# Nanobody replacements against a Streptomyces DUF4192 protein

The target is a DUF4192 family protein from Streptomyces, possibly a single domain of it.

Target sequence: MVSSEIILGLQDPQTRDAALSTGEGDDLPYERQLWGNLARRCVPPHTDKAPPLLTLLGWAAWRQGDTTTASHAFTDALDIYPGYTLAGLLLGEIRTECDPASILEVFRDEAARFTASRADLDTL

The binder is a 113-residue nanobody, numbered sequentially rather than by an antibody scheme.

Starting sequence: QVQLQESGGGLVQAGGSLRLSCAASGNISKSLSMGWYRQAPGKEREFVAAIYWKGYTNYADSVKGRFTISRDNAKNTVYLQMNSLKPEDTAVYYCASGFNRYWGQGTQVTVSS

Predicted complex (target, then binder):
Amino acid sequence: MVSSEIILGLQDPQTRDAALSTGEGDDLPYERQLWGNLARRCVPPHTDKAPPLLTLLGWAAWRQGDTTTASHAFTDALDIYPGYTLAGLLLGEIRTECDPASILEVFRDEAARFTASRADLDTL
Amino acid sequence: QVQLQESGGGLVQAGGSLRLSCAASGNISKSLSMGWYRQAPGKEREFVAAIYWKGYTNYADSVKGRFTISRDNAKNTVYLQMNSLKPEDTAVYYCASGFNRYWGQGTQVTVSS
């Protein structure tokens, strides 16, 4: 899968949200490098495609305890598109010192619910 | 699982005030953000206000200075105080939580000129 296909796929909220729920501690350095590299490829006229990648970058960094990188990444996403809701919500939570493990649980609960709902449809 | 229930909508004259409530029940942590969104007929749902852990707040530019979001942690309830209402504020208002994974049914606000 080429970089442009991955970038375009992450514009879909369900695909982006699935990525929020993935990765264990040892995977996080790889995820930061991946999302950062993809975000830098969002050059004009496709700069507006970067916010999901920057948000995933910031999220991976936050889970490693790097709140400085996380805050910058969320802010960069909002500088490109001030209405990018996910980055705004995460930036708000990081500013209040919320534990990212609690947030990860919410993201993983959603991923599990989507998988279960799709399995029900497939058995019909 | 989280259940959200809005109340307080209605018909009000321009310049008037309304206070919306959103009661949360179920497994929701009161330390996570809750927010308000609105959708006018024929338009996309838009952000209005959010309140975060420890009381940090954020507002859409169109409502700053007129709307105030607050939370009563003892009741697991979030409020939206809407002052100086304009006809442009007419919409269905939705409460959301869990990074917009949980939504209430919506409450209608109609502002007449």

The site on the target is largely helical. It takes in Asp17, much of the stretch from Thr85 to Thr115, and loop residues between Asp120 and Leu124.

All structures and binding changes described here are predictions of a computational model, not experimental observations. Each mutant is compared with the baseline, the best design so far, and its replacement is kept only if it ranks higher. The first baseline is the starting nanobody, which the model cannot place reliably on the target.

## Tyr52Ile

Q: What happens when a branched aliphatic side chain replaces this CDR2 tyrosine?

A: The mutant ranks lower. Isoleucine gives up both the ring and the hydroxyl, but neither design has a dependable pose, so contacts cannot explain the loss.

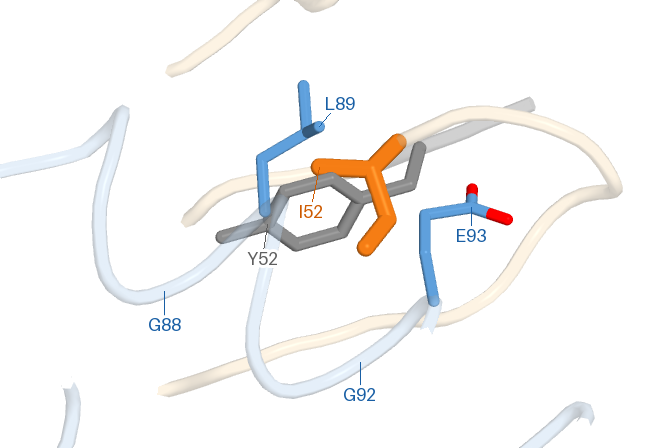
Tyr52Ile with the old binder overlaid on the new pose, showing the old side chain in gray, the new one in orange and target Gly88, Leu89, Gly92 and Glu93 in blue. Here and below, any dashes link polar atoms that lie close in one sampled model; the discussion ignores those that don't recur across predictions.

## Ser31Asp

Q: How does a negative charge at this CDR1 position fare?

A: It is predicted to be neutral. The nanobody's placement is uncertain with either serine or aspartate, and the baseline keeps serine.

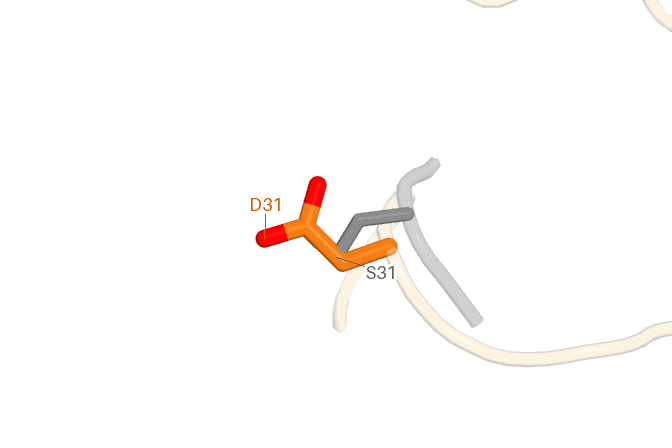
Ser31Asp, with no target residue near enough to draw.

## Tyr52Lys

Q: What does a flexible, positively charged side chain do at binder position 52?

A: Lysine is predicted to be deleterious. With no trustworthy pose before or after, the loss cannot be traced to a particular contact.

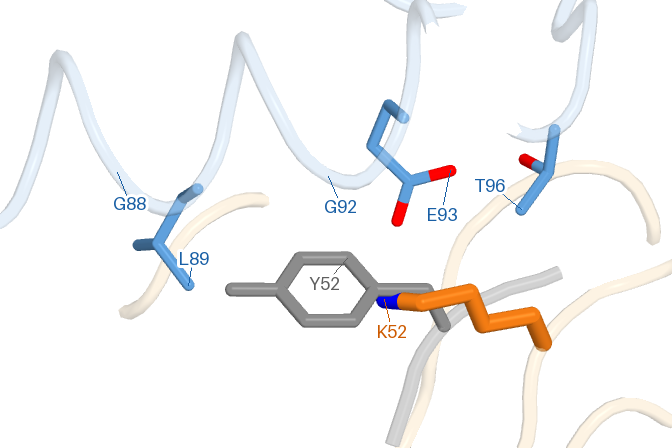
Tyr52Lys beside target Gly88, Leu89, Gly92, Glu93 and Thr96.

## Tyr52Leu

Q: How does leucine compare with tyrosine at the same position?

A: This is a predicted loss, again without a reliable pose. Three non-aromatic residues have now ranked below tyrosine, which tentatively suggests that the ring matters.

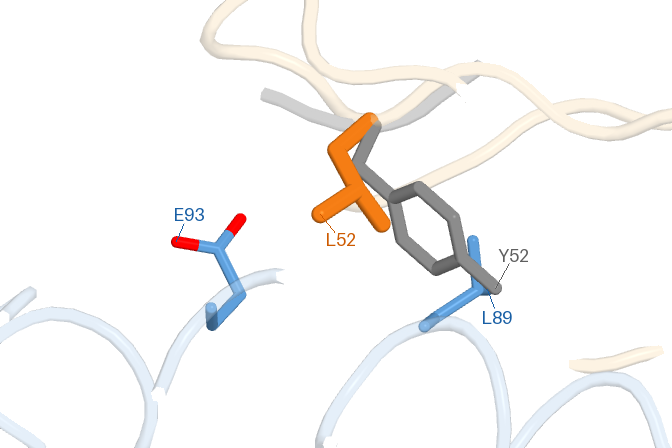
Tyr52Leu near target Leu89 and Glu93, with the old binder overlaid on the new pose.

## Arg101Ile

Q: What follows from trading this CDR3 arginine for a hydrophobic residue?

A: The replacement is expected to reduce affinity. It removes a positive charge and shortens the side chain, but both poses are too uncertain to show which matters.

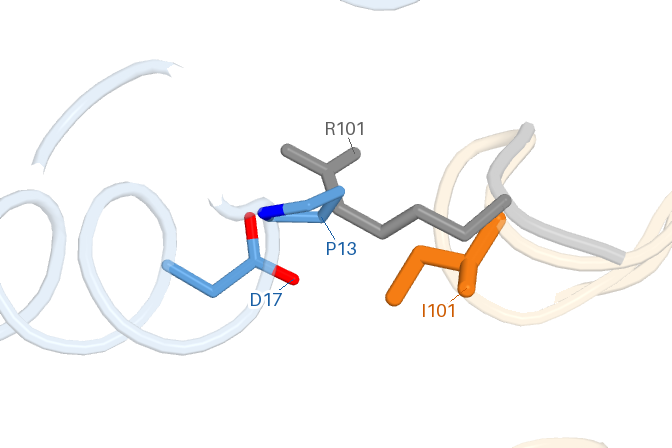
Arg101Ile near target Pro13 and Asp17, with the old binder overlaid on the new pose.

## Trp53Arg

Q: What is the effect of arginine in place of this CDR2 tryptophan?

A: The mutant ranks far higher and becomes the baseline. The nanobody now settles into a definite pose, with its Arg53 lying against target Thr96 and Cys98. This edge of the site includes the acidic Glu93 and Glu97, so a flexible cation may suit it better than a bulky indole, although Arg53 shows no salt bridge.

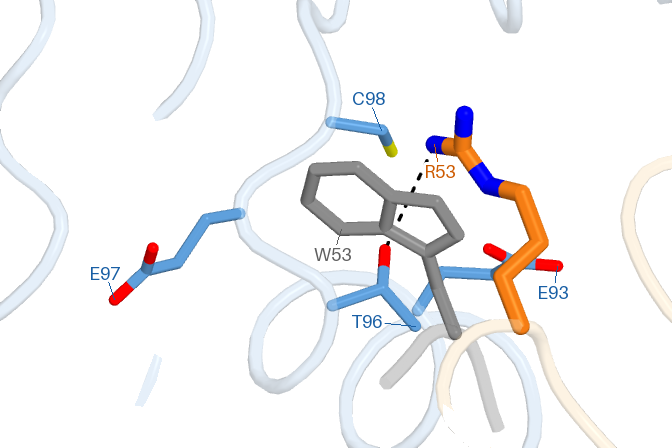
Trp53Arg beside target Glu93, Thr96, Glu97 and Cys98.

## Tyr56Trp

Q: How does a larger aromatic residue fare at this CDR2 position?

A: The modelled interaction gets weaker. Binder Tyr56 rests against target Arg95 and Thr96, whereas tryptophan keeps only Arg95. Elsewhere, binder Arg53 leaves target Thr96, binder Lys54 loses its salt bridge to target Glu97, and binder Tyr102 loses its hydrogen bond to target Asp109. The larger ring may disturb how the nanobody sits.

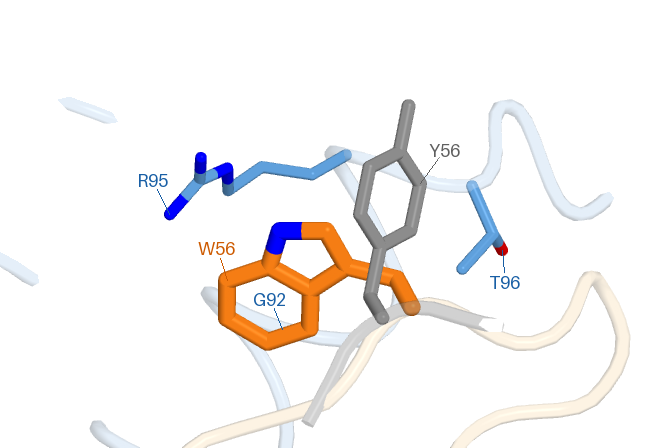
Tyr56Trp beside target Gly92, Arg95 and Thr96.

## Tyr52Phe

Q: What happens when binder position 52 keeps its ring but loses its hydroxyl?

A: The change is predicted to be beneficial, and Phe52 joins Arg53 in the baseline. Both rings lie against target Leu89, Gly92 and Glu93, where the glycine leaves room for a flat side chain on the helix. Binder Lys30 loses its salt bridge to target Asp109, and binder Arg53 leaves target Cys98, so the contacts alone do not explain the gain. Perhaps the hydroxyl is costly to bury here.

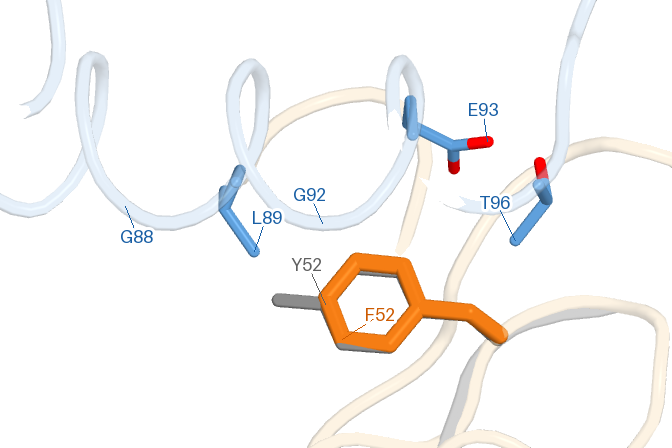
Tyr52Phe beside target Gly88, Leu89, Gly92, Glu93 and Thr96.

## Phe52Gly

Q: What if binder position 52 has no side chain?

A: The result is a large predicted loss. The packing against target Leu89, Gly92 and Glu93 disappears, and glycine only grazes target Thr96. The salt bridge from binder Lys30 to target Asp109 returns, but apparently cannot make up for the missing ring.

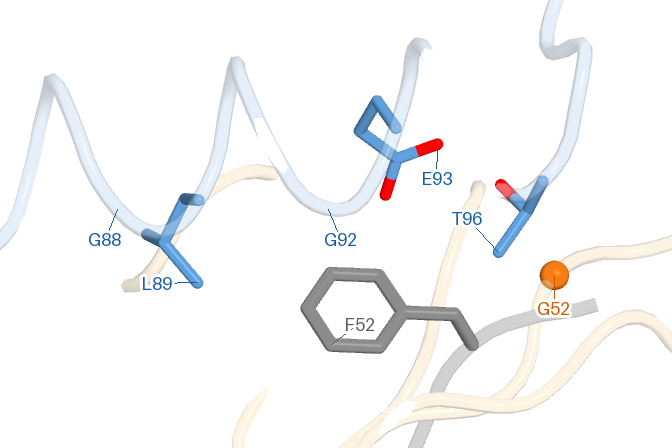
Phe52Gly beside target Gly88, Leu89, Gly92, Glu93 and Thr96.

## Ser33Tyr

Q: How does tyrosine compare with serine at this CDR1 position?

A: The mutant ranks far lower. Binder Ser33 hydrogen-bonds to target Glu93 through both backbone and side chain, while the mutant has no dependable pose. Tyrosine also carries a hydroxyl, but its ring probably prevents so close an approach.

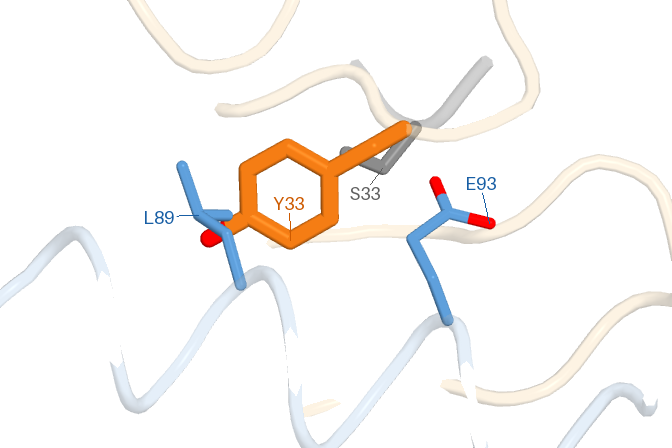
Ser33Tyr near target Leu89 and Glu93, with the mutant overlaid on the baseline's pose.

## Phe52His

Q: What does an imidazole ring do at binder position 52?

A: Histidine is predicted to be strongly deleterious. Phenylalanine covers target Leu89, Gly92 and Glu93, but with this smaller, more polar ring the model cannot settle on a pose. Taken together, the mutants here suggest a preference for a ring that is also nonpolar.

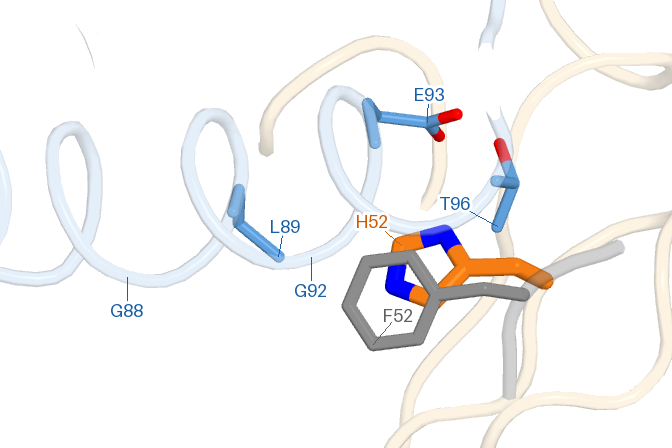
Phe52His near target Gly88, Leu89, Gly92, Glu93 and Thr96, with the mutant overlaid on the baseline's pose.

## Phe99Ala

Q: What comes of trimming this CDR3 phenylalanine to a methyl group?

A: The modelled interaction gets much weaker. Binder Phe99 nestles among target Leu89, Leu90, Glu93, Ile103 and Phe107, a mostly hydrophobic pocket between helices. Alanine is too short to fill that space, which probably explains why the pose becomes unreliable.

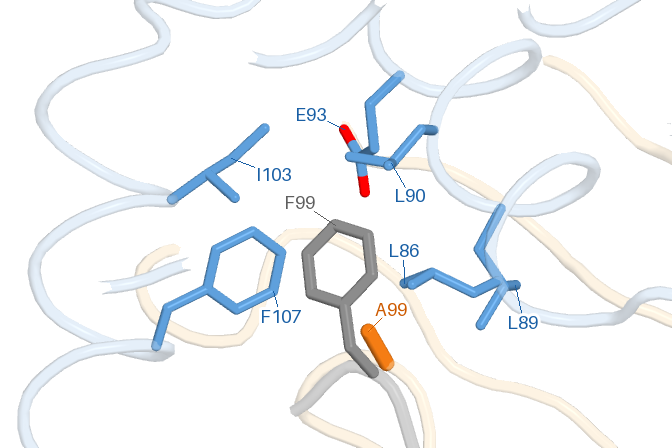
Phe99Ala near target Leu86, Leu89, Leu90, Glu93, Ile103 and Phe107, with the mutant overlaid on the baseline's pose.

## Ser33Trp

Q: How does tryptophan fare at binder position 33?

A: It is expected to reduce affinity sharply. The defined pose is lost, and with it the hydrogen bonds from binder Ser33 to target Glu93. As with tyrosine, the likely cause is too much bulk in a tight, polar spot.

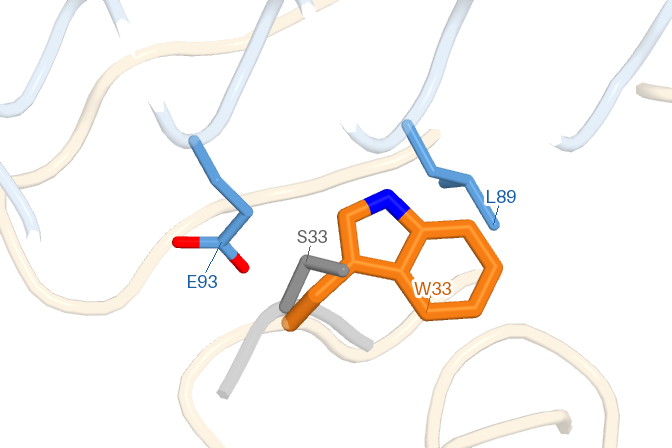
Ser33Trp near target Leu89 and Glu93, with the mutant overlaid on the baseline's pose.

## Asn100Leu

Q: What happens when this CDR3 asparagine becomes a nonpolar residue of similar size?

A: The replacement is expected to enhance affinity and is carried into the baseline. Asparagine only brushes target Thr85 and Leu89, whereas leucine presses against both and also reaches target Leu124. This largely nonpolar patch plausibly suits a hydrocarbon better than an amide. The binder's framework gains contacts too, Tyr37 with target Leu124 and Glu44 with target Thr123, and binder Lys30 regains its salt bridge to target Asp109.

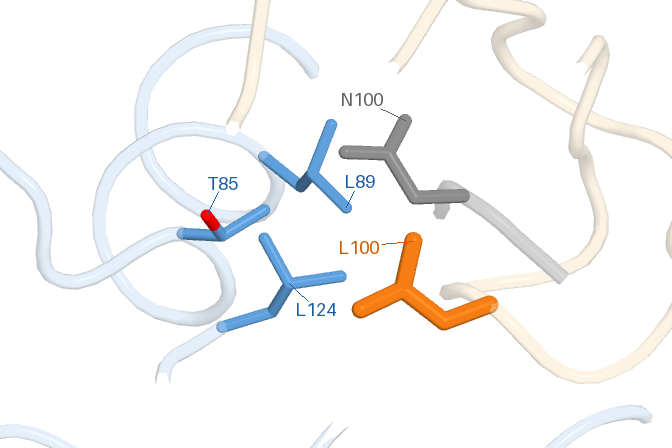
Asn100Leu beside target Thr85, Leu89 and Leu124.

## Tyr102Gly

Q: What is the effect of glycine in place of this CDR3 tyrosine?

A: The mutant ranks far below the baseline. Binder Tyr102 hydrogen-bonds to target Asp109 and leans on target Ala112. Glycine has no side chain for either job and may also loosen the loop, and the mutant has no reliable placement.

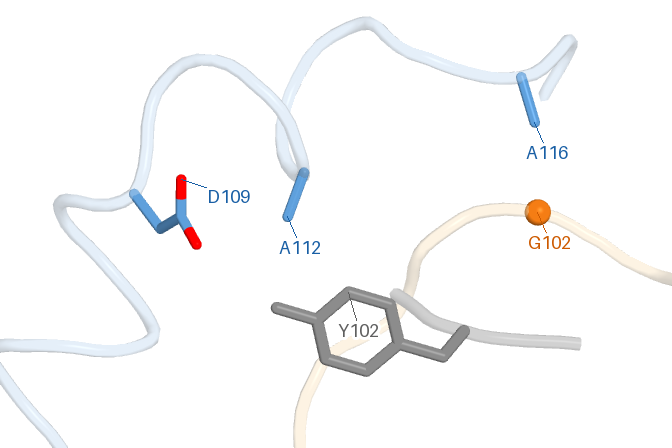
Tyr102Gly near target Asp109, Ala112 and Ala116, with the mutant overlaid on the baseline's pose.

## Tyr102Leu

Q: How does an aliphatic side chain fare at binder position 102?

A: Leucine brings a large predicted loss. It keeps no steady contact with the target in place of those to Asp109 and Ala112, and the pose shifts. Binder Lys54 gains a hydrogen bond to the backbone of target Thr96, but binder Ser33 loses both bonds to target Glu93, and binder Glu44 leaves target Thr123. Tyrosine's reach and hydroxyl may both matter, since neither replacement separates them.

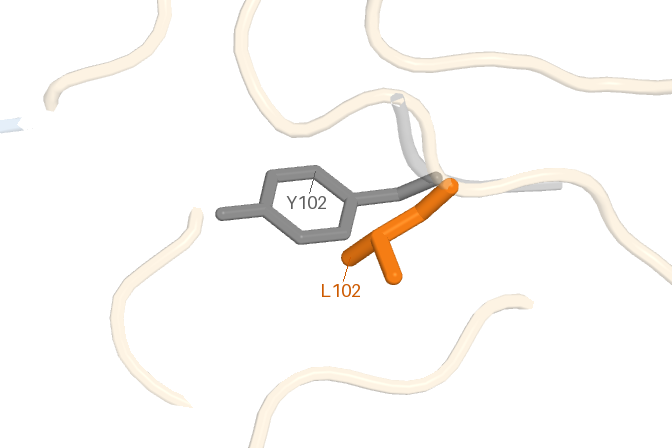
Tyr102Leu with the old binder overlaid on the new pose and no target residue near enough to draw.

## Phe99Trp

Q: What does a bigger ring system do at binder position 99?

A: The modelled interaction becomes far weaker. Tryptophan adds a contact with target Val106 and a hydrogen bond to target Glu93, but loses target Leu86 and Leu90, which phenylalanine touches in the current baseline.

The pose shifts, bringing binder Glu44, Phe47 and Arg53 to target Tyr81, Thr85 and Thr96, respectively. Meanwhile, binder Lys30 loses target Asp109, binder Leu32 leaves target Ile103, and the backbone bond from binder Ser33 to target Glu93 breaks. The pocket seems sized for phenylalanine, with alanine too small and tryptophan too large.

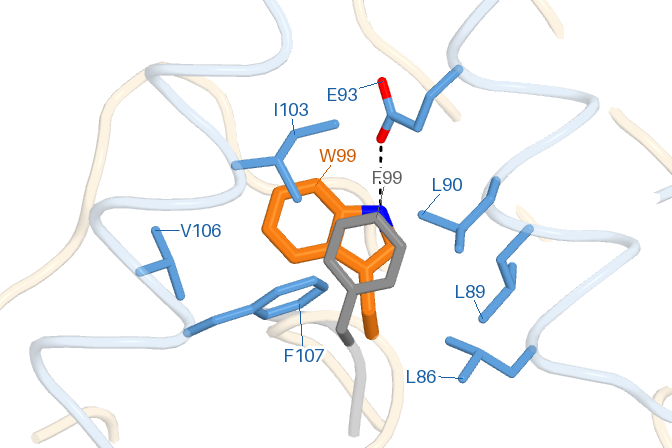
Phe99Trp beside target Leu86, Leu89, Leu90, Glu93, Ile103, Val106 and Phe107.

## Gly98Leu

Q: What follows from giving this CDR3 glycine a hydrophobic side chain?

A: The change is predicted to be highly deleterious. Binder Gly98 only skims target Val106, whereas leucine meets target Leu89 and Leu90 in a shifted pose. Binder Tyr37 moves from target Leu124 to Gly83, binder Phe99 gains target Val106, and binder Arg101 gains target Gln14. Binder Ser33 loses its backbone bond to target Glu93, and binder Glu44 leaves target Thr123. Leucine probably competes for the space that binder Phe99 occupies, or reshapes the loop.

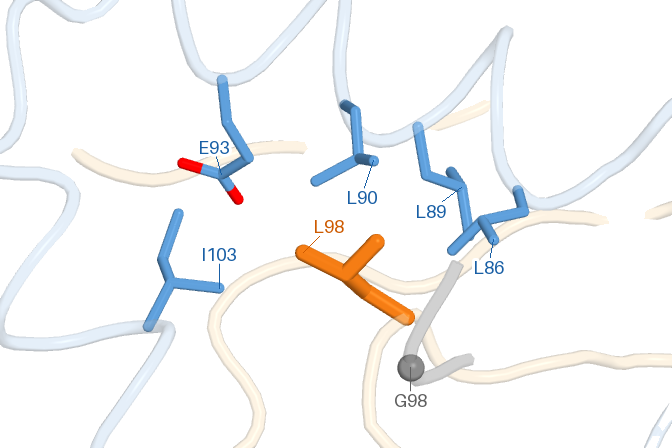
Gly98Leu near target Leu86, Leu89, Leu90, Glu93 and Ile103, with the old binder overlaid on the new pose.

## Arg101Glu

Q: What does reversing the charge at binder position 101 do?

A: The mutant ranks much lower and cannot be placed reliably. Binder Arg101 forms a salt bridge with target Asp17 and lies along target Phe107 and Ala112. Glutamate would put a negative charge near that aspartate. The earlier loss with isoleucine is also consistent with a preference for a long, positive side chain.

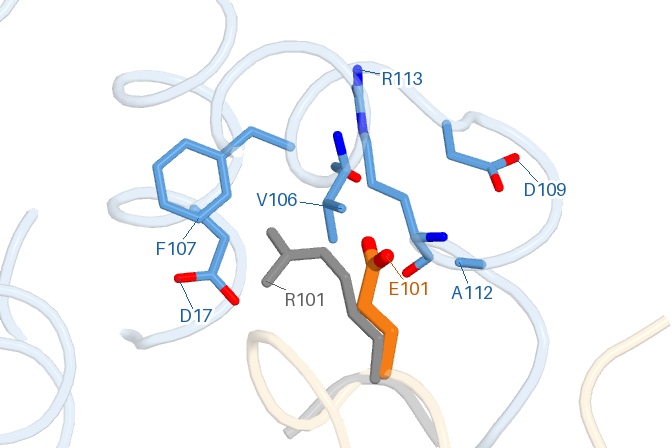
Arg101Glu near target Asp17, Phe107, Asp109 and Ala112, with the mutant overlaid on the baseline's pose.

## The resulting design

The best design overall is Tyr52Phe + Trp53Arg + Asn100Leu. It ranks far higher than the starting nanobody, and its interface is predicted with confidence.

Final sequence: QVQLQESGGGLVQAGGSLRLSCAASGNISKSLSMGWYRQAPGKEREFVAAIFRKGYTNYADSVKGRFTISRDNAKNTVYLQMNSLKPEDTAVYYCASGFLRYWGQGTQVTVSS

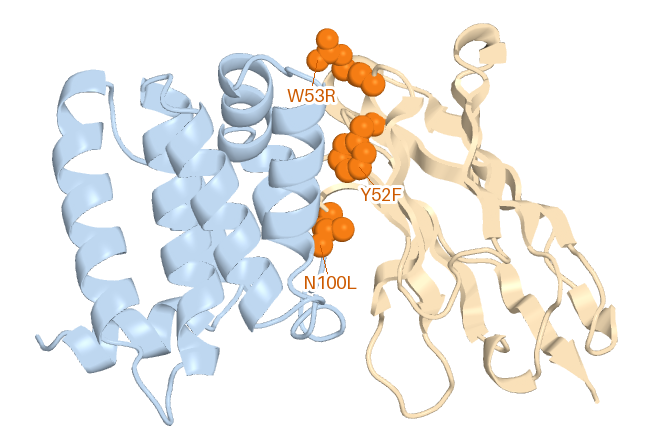
The whole final complex, with the target in pale blue, the binder in pale orange and the side chains that differ from the start as orange spheres.

## What this target wants from a binder

The predictions favor a hydrophobic center fitted around target Leu89. Binder Phe99 fills the pocket lined by target Leu86, Leu89, Leu90, Ile103 and Phe107. A nonpolar ring at binder position 52 covers the helix at target Gly92, and binder Leu100 spans target Thr85, Leu89 and Leu124.

Around this center, they favor partners for the target's acidic residues: a small hydrogen-bonding serine at binder position 33 for Glu93, arginine at 101 for Asp17, and tyrosine at 102 for Asp109. Tyrosine is preferred to tryptophan at binder position 56, against target Arg95 and Thr96. Arginine is strongly preferred to tryptophan at 53, although it has no steady contact in the final model and the reason remains uncertain.

Other modelled contacts are untested by replacement. These include salt bridges from binder Lys30, Arg45 and Lys54 to target Asp109, Asp120 and Glu97, respectively, and framework packing against target Leu121, Thr123 and Leu124.

The predictions argue against extra bulk at binder positions 33, 56, 98 and 99, against giving up the six-membered rings at 52, 99 and 102, and against removing or reversing the charge at 101. They favor side chains that fit the existing pose over those that make new contacts by displacing it.